Biochemist: A helical tyrosine sits among leucines and acidic side chains on the bacterial nitrogenase-stabilizing protein NifW. What does a nanobody need to fit that surface?

The target sequence is: MFDTELELDMEALESAEDFLEYFGIEYDSAVVQVNRLHILQRFHDYLSAGGLPAEEDLRRELYRELLQSAYEDFVKSNALTEKVFNVFKVQKNQIFVPLSSLLIQR

The starting nanobody is: QLQLVESGGGLVQAGGSLRLSCTASGSSLYSGWFRQGPGKEREFVAVIVSRNGNTYYVDSVKGRFTISRDNAKNTLYLQMNSLKSEDTAVYYCAAFAPYPIPKLYWGKGTRVTVSS

Predicted starting complex, target first:
């Protein structure tokens, strides 16, 4: 395997934030805080599939694309979770008003 | 599982042109072309990234080869112009699919022979 500057740099990275910042990927801190371990696991799963170019510049771009994709999967998941929570919160407030009516039925 | 079917290979004179095609059964994060010449290791040729359409080429083919994709047909193309004898190889379509298991898929290859 190659002992290039890219791979040496990556050996020093630990967190999802470290990787995202190294590759210059803009990210939402709230998404990363909730999904930190899952993003890294998905990224490493992508890298383990093999078939990477020998050319460092090309390999760097593919690593960046794979990390971007790993992160983006959780942007969508987090947005859906927030939408469900907000809908559930509104329904809970509506249910609370009817629940007050139900408590009268004791 | 992703299925890749290449076509378009053949015998061509130096300076000539060929267009390779690869039809995919599904989507990928990136797709591209590799080649393996006689007695050589498989080498990267070109890639197109699905998210942003960016393309990257090995230096030896820059300016002569153009990778492109028709998303409606799930078909990847490699336009090869100004062909040289050193371009003689089996050309493989490759595509990286993240689901259900992240994997790089390969076609069976199509042979390109450039005669001088």
């Amino acid at each position: 395997m190659f002992d290039t500057e890219l791979e040496l740099d990556m050996e020093a990275l630990e967190s999802a934030e470290d990787f995202l910042e190294y590759f210059g990927i803009e990210y939402d801190s709230a998404v990363v805080q909730v999904n930190r371990l899952h993003i890294l696991q998905r990224f490493h799963d992508y890298l383990s599939a093999g078939g990477l170019p020998a050319e460092e510049d090309l390999r760097r771009e593919l690593y960046r694309e794979l990390l971007q994709s790993a992160y983006e999967d959780f942007v969508k998941s987090n947005a859906l979770t927030e939408k469900v929570f907000n809908v559930f919160k509104v329904q809970k407030n509506q249910i609370f008003v009817p629940l007050s009516s139900l408590l009268i039925q004791r | 599982q992703l299925q890749l079917v290449e076509s378009g290979g053949g015998l061509v004179q130096a300076g000539g042109s060929l267009r390779l095609s690869c039809t995919a059964s599904g989507s990928s994060l990136y797709s591209g072309w590799f080649r393996q010449g006689p007695g050589k290791e498989r080498e990267f040729v070109a890639v197109i990234v699905s998210r942003n359409g960016n393309t990257y080429y090995v230096d030896s083919v820059k300016g002569r080869f153009t990778i492109s994709r028709d998303n409606a047909k799930n078909t990847l193309y490699l336009q090869m112009n100004s062909l040289k004898s050193e371009d003689t190889a089996v050309y493989y379509c490759a595509a990286f699919a993240p689901y259900p298991i992240p994997k790089l898929y390969w076609g069976k290859g199509t042979r390109v022979t450039v005669s001088s």

Structural biologist: That tyrosine is the target's Y46, with each chain numbered sequentially rather than by an antibody scheme. Every structure and binding effect here is computed, not measured. Each variant is compared with the parent sequence, meaning the best design so far.

Biochemist: Binder P102 rests against the target's D45. What does P102N do?

Structural biologist: Predicted affinity falls, and no reliable pose emerges. Proline restricts the backbone, so asparagine may leave this binding loop too flexible.

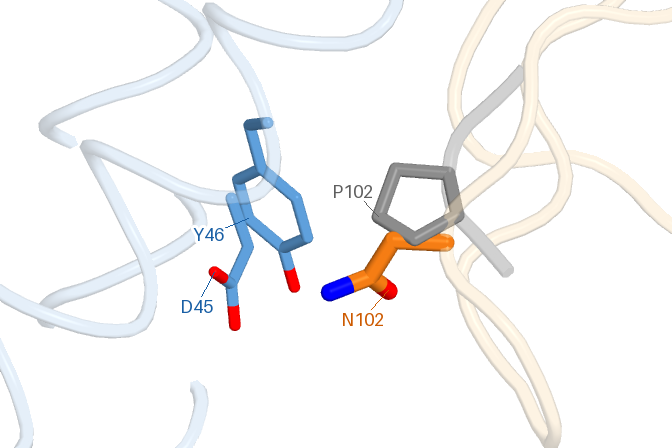
P102N near target D45 and Y46, with the old side chain gray, the new one orange and target residues blue. The close-ups each come from a single predicted structure, whose polar contacts are dashed; some don't hold up in repeat predictions, and the text doesn't count them.

Biochemist: What about Y30L+F96L? Binder Y30 touches target L62 and L66, while F96 touches target Y46 and A49.

Structural biologist: This variant scores below the parent sequence, and its placement is uncertain. Leucines probably cover less surface than the aromatic rings, but neither mutation can be blamed individually.

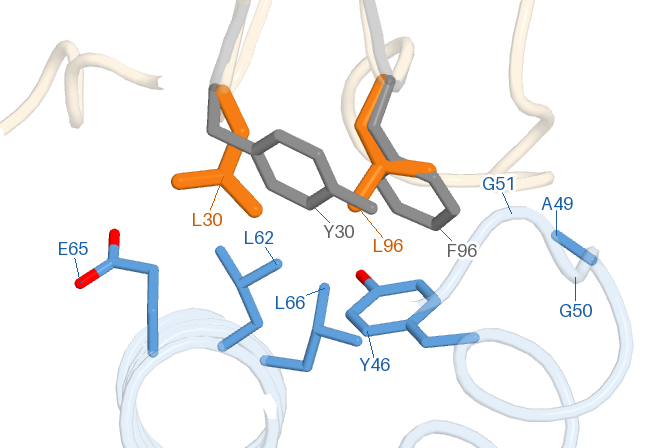
Y30L+F96L laid onto the earlier pose, with target Y46, A49, L62 and L66.

Biochemist: Binder P98 lies against target Y46. How does P98F fare?

Structural biologist: Predicted affinity falls sharply. There is no trustworthy pose to inspect, though the bulkier ring may crowd the tyrosine, or the loop may need proline's shape.

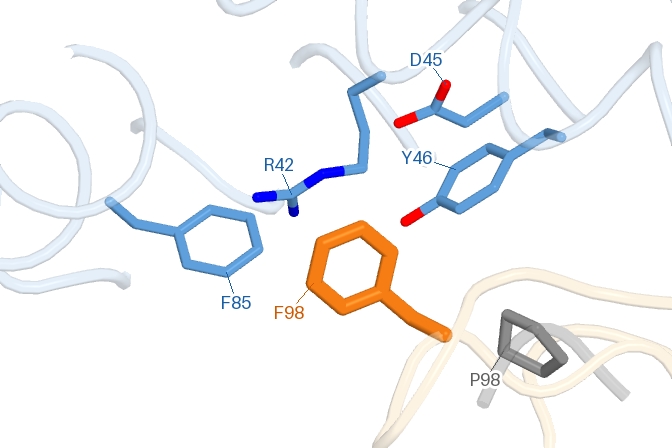
P98F beside target R42, D45, Y46 and F85.

Biochemist: Binder Y99 hydrogen-bonds to target R42. What happens with Y99A?

Structural biologist: Predicted affinity is about the same, and the parent sequence stays. Alanine makes no consistent contact, and binder R51 stops packing against target E72. Those interactions apparently contribute little in this design.

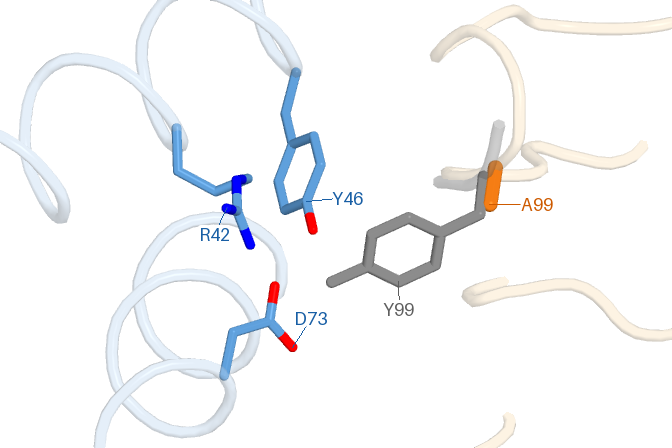
Y99A with target R42, Y46 and D73.

Biochemist: And S28A+S31M? Neither binder serine has a steady contact with the target.

Structural biologist: Predicted affinity rises, so both mutations enter the parent sequence. Neither new side chain touches NifW consistently, leaving the gain unexplained by contacts. An effect on the nanobody's own loop conformation is possible.

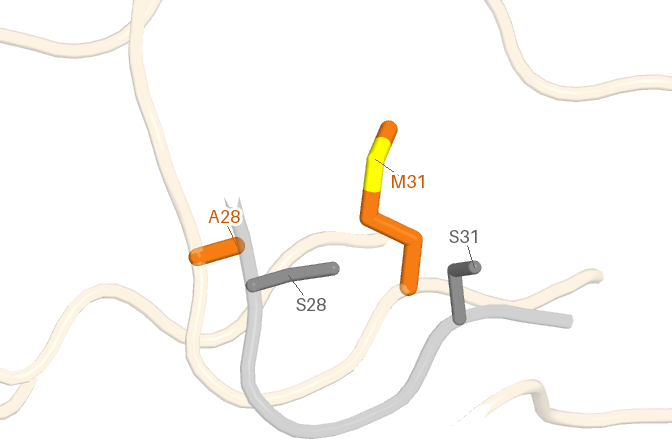
S28A+S31M, with no target residue near enough to draw.

Biochemist: Binder S50 has no regular target partner, and K103 only grazes target A49. What comes of S50V+K103E?

Structural biologist: The variant scores far above the parent sequence and replaces it. V50 still has no regular partner, and E103 still grazes A49, but contacts change elsewhere. Binder Y30 gains a hydrogen bond to the backbone of target G50, and both Y30 and binder F34 settle against target L52. Meanwhile, binder L29 leaves target Y46, Y30 leaves target L66, and binder N52 loses a hydrogen bond to target E65. The benefit looks indirect, and I can't assign it to either mutation.

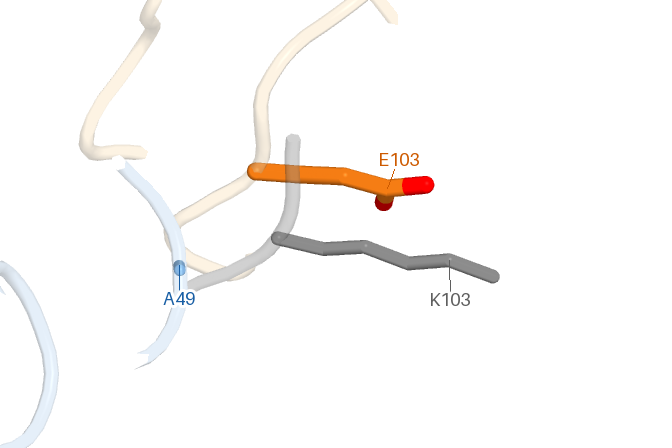
K103E beside target A49.

Biochemist: In that parent sequence, binder N52 hydrogen-bonds to target E61, and Y99 to target D73. What about N52S+Y99P?

Structural biologist: It is expected to hurt a great deal. S52 bonds to target E65, and P99 lies against target R42 and Y46. The pose shifts, with binder Y30 and F34 leaving target L52. Proline may redirect the loop, although the serine could also contribute.

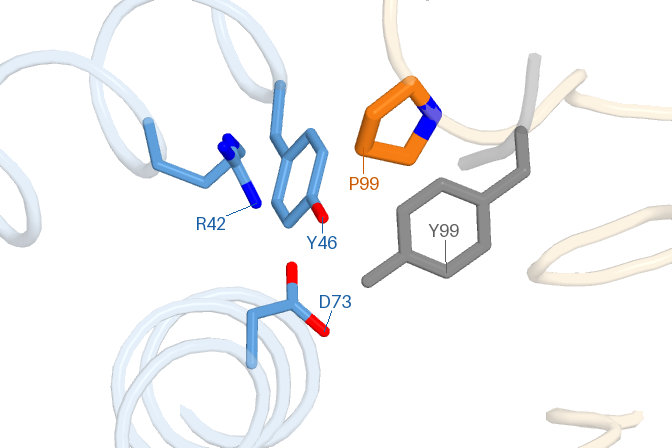
Y99P among target R42, Y46 and D73.

Biochemist: Binder P102 now contacts target Y46. What does P102N do in this background?

Structural biologist: Predicted affinity is much lower, with no dependable pose. Asparagine is unfavorable in both backgrounds, which suggests that proline's rigidity or its compact nonpolar ring matters here.

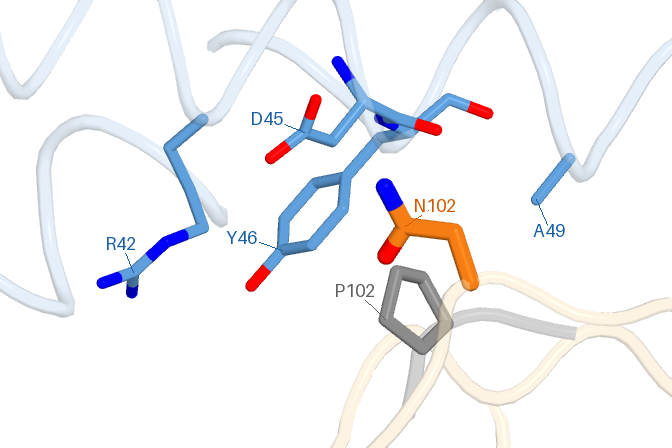
P102N laid onto the earlier pose, with target R42, D45, Y46 and A49.

Biochemist: Binder F96 now sits against target Y46, A49, G50 and L66, while P98 meets Y46. How does F96Y+P98L compare?

Structural biologist: It is far inferior by the score. Y96 hydrogen-bonds to the backbone of Y46 but packs only against L66, while L98 still meets Y46. Binder Y30 loses its links to target G50 and L52, and L29 leaves target S69. The new hydrogen bond seemingly cannot repay those losses, whichever mutation causes them.

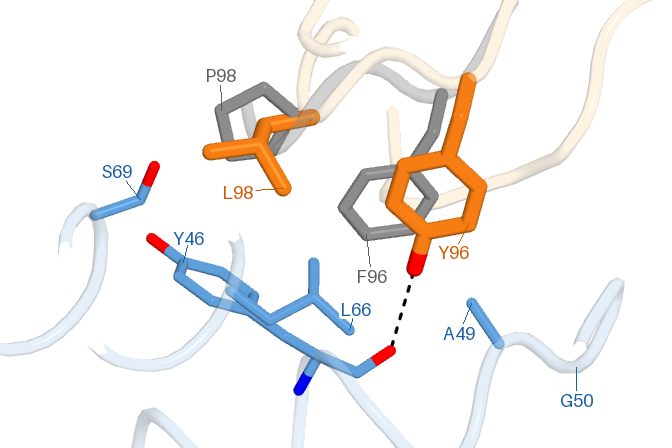
F96Y+P98L with target Y46, A49, G50, L66 and S69.

Biochemist: Take L29Y+F96Y, which changes that same phenylalanine along with binder L29, a neighbor of target S69.

Structural biologist: This scores far below the parent sequence and cannot be placed with confidence. A hydroxyl at position 96 may suit its largely nonpolar surroundings poorly, but neither variant containing F96Y isolates that effect.

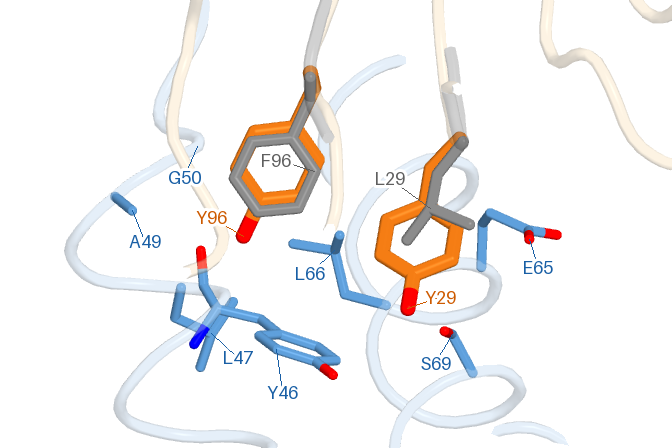
L29Y+F96Y laid onto the earlier pose, with target Y46, A49, G50, L66 and S69.

Biochemist: Binder Y56 leans on target L58 and E61, and L104 brushes target A49 and L52. What does Y56M+L104I give?

Structural biologist: A large fall in predicted affinity. M56 touches target E61 and L62, and I104 reaches target G51. Binder Y30 and F34 lose target L52, the bond to target G50 disappears, and older contacts return, including binder L29 against target Y46. Together, the mutations seem to undo the arrangement that came with S50V+K103E.

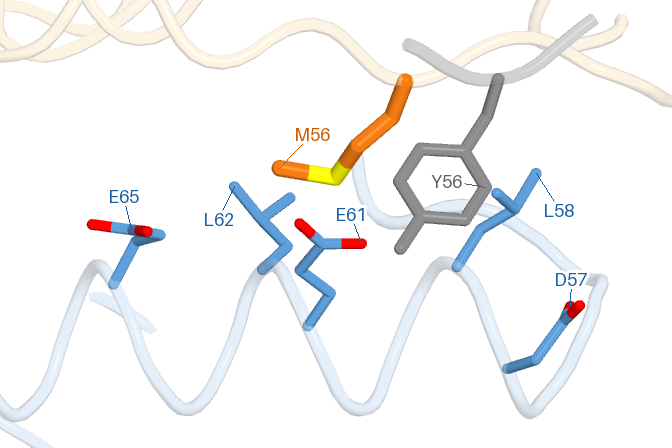
Y56M near target D57, L58, E61, L62 and E65.

Biochemist: What about F96I alone, replacing the binder ring that meets target Y46, A49, G50 and L66?

Structural biologist: Predicted affinity falls steeply. Of those partners, isoleucine keeps only A49. Binder Y30 and F34 again lose target L52, and Y30 loses its backbone bond, despite new contacts elsewhere. Hydrophobicity alone appears insufficient, probably because a branched side chain cannot span the patch as a flat ring does.

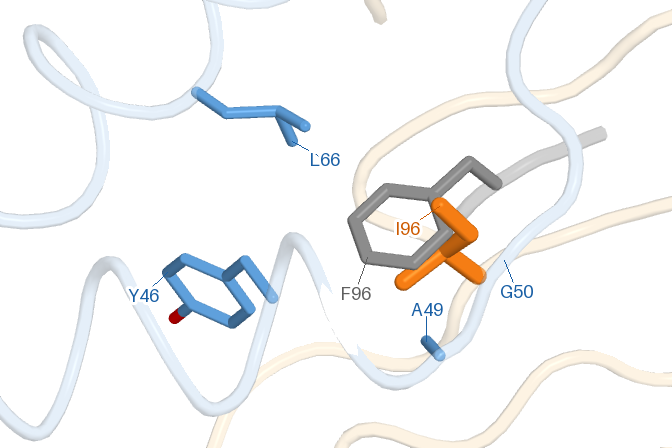
F96I with target Y46, A49, G50 and L66.

Biochemist: And L29Y by itself, where the binder's leucine touches target S69?

Structural biologist: It is inferior by the score. Y29 keeps S69 and adds target Y46, and binder R51 gains a hydrogen bond to S69, but binder Y99 loses its bond to target D73. The larger ring may disturb its neighbors, so extra contacts need not mean a better fit.

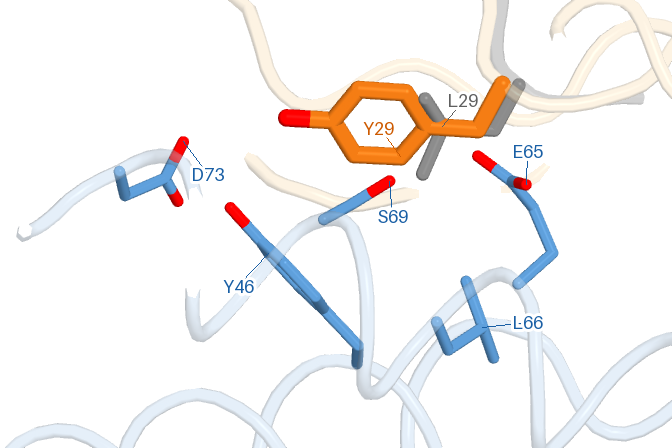
L29Y near target Y46, S69 and D73.

Biochemist: How does L29V compare, starting from that same contact with target S69?

Structural biologist: It scores about level with the parent sequence, which keeps leucine. V29 touches target E65. Binder Y30 gains packing against target G50 and Y56 bonds to target E61, while binder R51 loses its packing on target E65 and its salt bridge to target E72. These changes may roughly cancel.

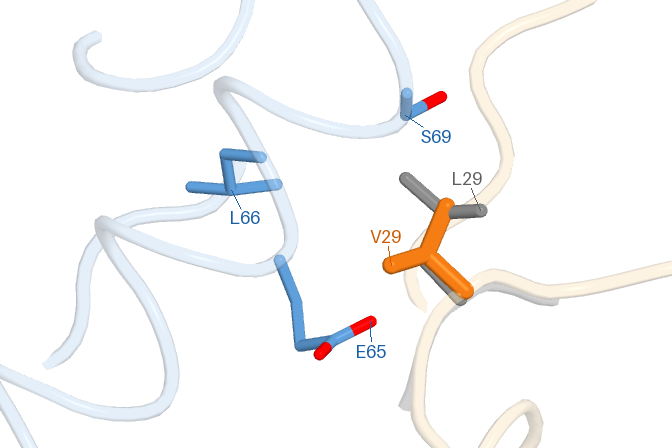
L29V beside target E65, L66 and S69.

Biochemist: Binder V49 lies against target E61 and E65. What does V49I do?

Structural biologist: It is expected to help, and joins the parent sequence. I49 keeps both partners, while binder Y30 gains packing against target G50, and Y99 against target D73. Glutamate has a nonpolar stem beneath its charged tip, and isoleucine's extra carbon may fill the space beside those stems more snugly.

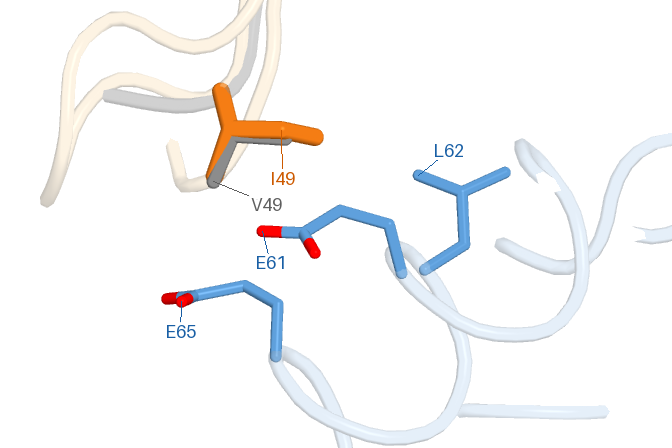
V49I with target E61, L62 and E65.

Biochemist: What about L29I+Y99P? Binder L29 touches target S69, and Y99 both packs against and hydrogen-bonds to target D73.

Structural biologist: Predicted affinity is far lower. I29 meets target Y46, P99 meets target R42, and the pose shifts, taking binder Y30 and F34 off target L52. The resemblance to N52S+Y99P points toward proline. Since alanine is tolerated in the starting design, backbone restriction is a plausible cause, but the backgrounds differ and Y99P never appears alone.

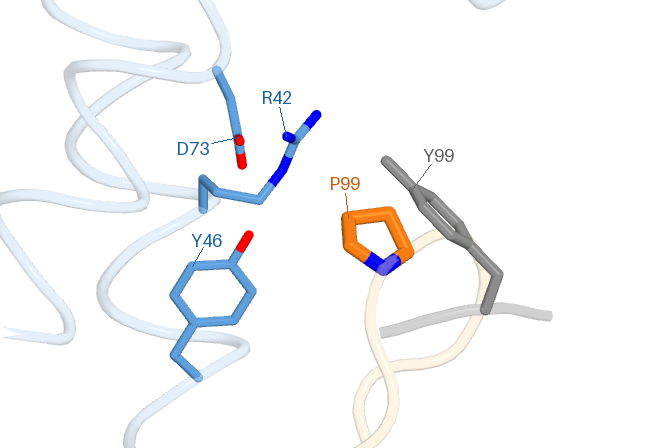
Y99P with target R42, Y46 and D73, the old binder laid onto the new pose.

Biochemist: Which design comes out best overall?

Structural biologist: The one carrying S28A+S31M+V49I+S50V+K103E. It scores far above the start and has a confidently predicted interface.

Its sequence is: QLQLVESGGGLVQAGGSLRLSCTASGSALYMGWFRQGPGKEREFVAVIIVRNGNTYYVDSVKGRFTISRDNAKNTLYLQMNSLKSEDTAVYYCAAFAPYPIPELYWGKGTRVTVSS

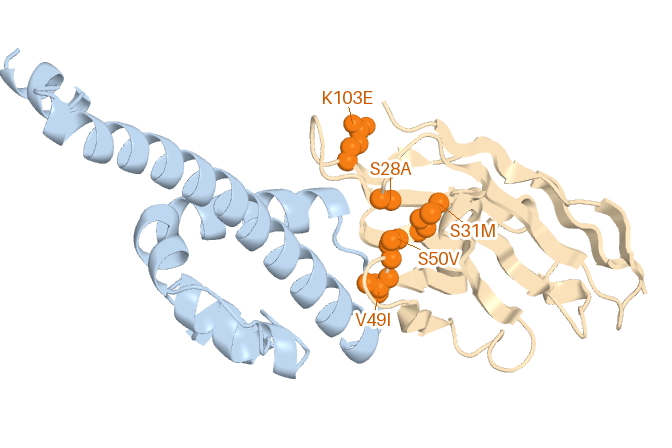
The whole final complex, with the target pale blue, the binder pale orange and side chains that differ from the start as orange spheres.

Biochemist: So what does this target want from a binder?

Structural biologist: The predictions favor phenylalanine at binder position 96, spanning target Y46, A49, G50 and L66, with prolines at 98 and 102 against Y46. They also favor the arrangement in which binder Y30 bonds to the backbone of target G50 and joins F34 against target L52. Several of the largest falls in predicted affinity accompany the loss of that L52 packing.

Along the target's acidic helix, isoleucine scores above valine at binder position 49. In the modelled complex, binder Y56 covers target D57, L58 and E61, binder R51 forms salt bridges with target E65 and E72, and binder N52 and Y99 hydrogen-bond to target E61 and D73, respectively, though their individual contributions are unresolved. Position 29 accepts a modest aliphatic side chain, leucine or valine. S28A+S31M and S50V+K103E are favored as pairs, despite making little direct contact.

The predictions argue against isoleucine at 96, phenylalanine at 98, asparagine at 102 and tyrosine at 29, and more tentatively against tyrosine at 96 and proline at 99. They favor keeping the rings fitted around target Y46 and the packing on L52, even when a mutation offers new contacts elsewhere.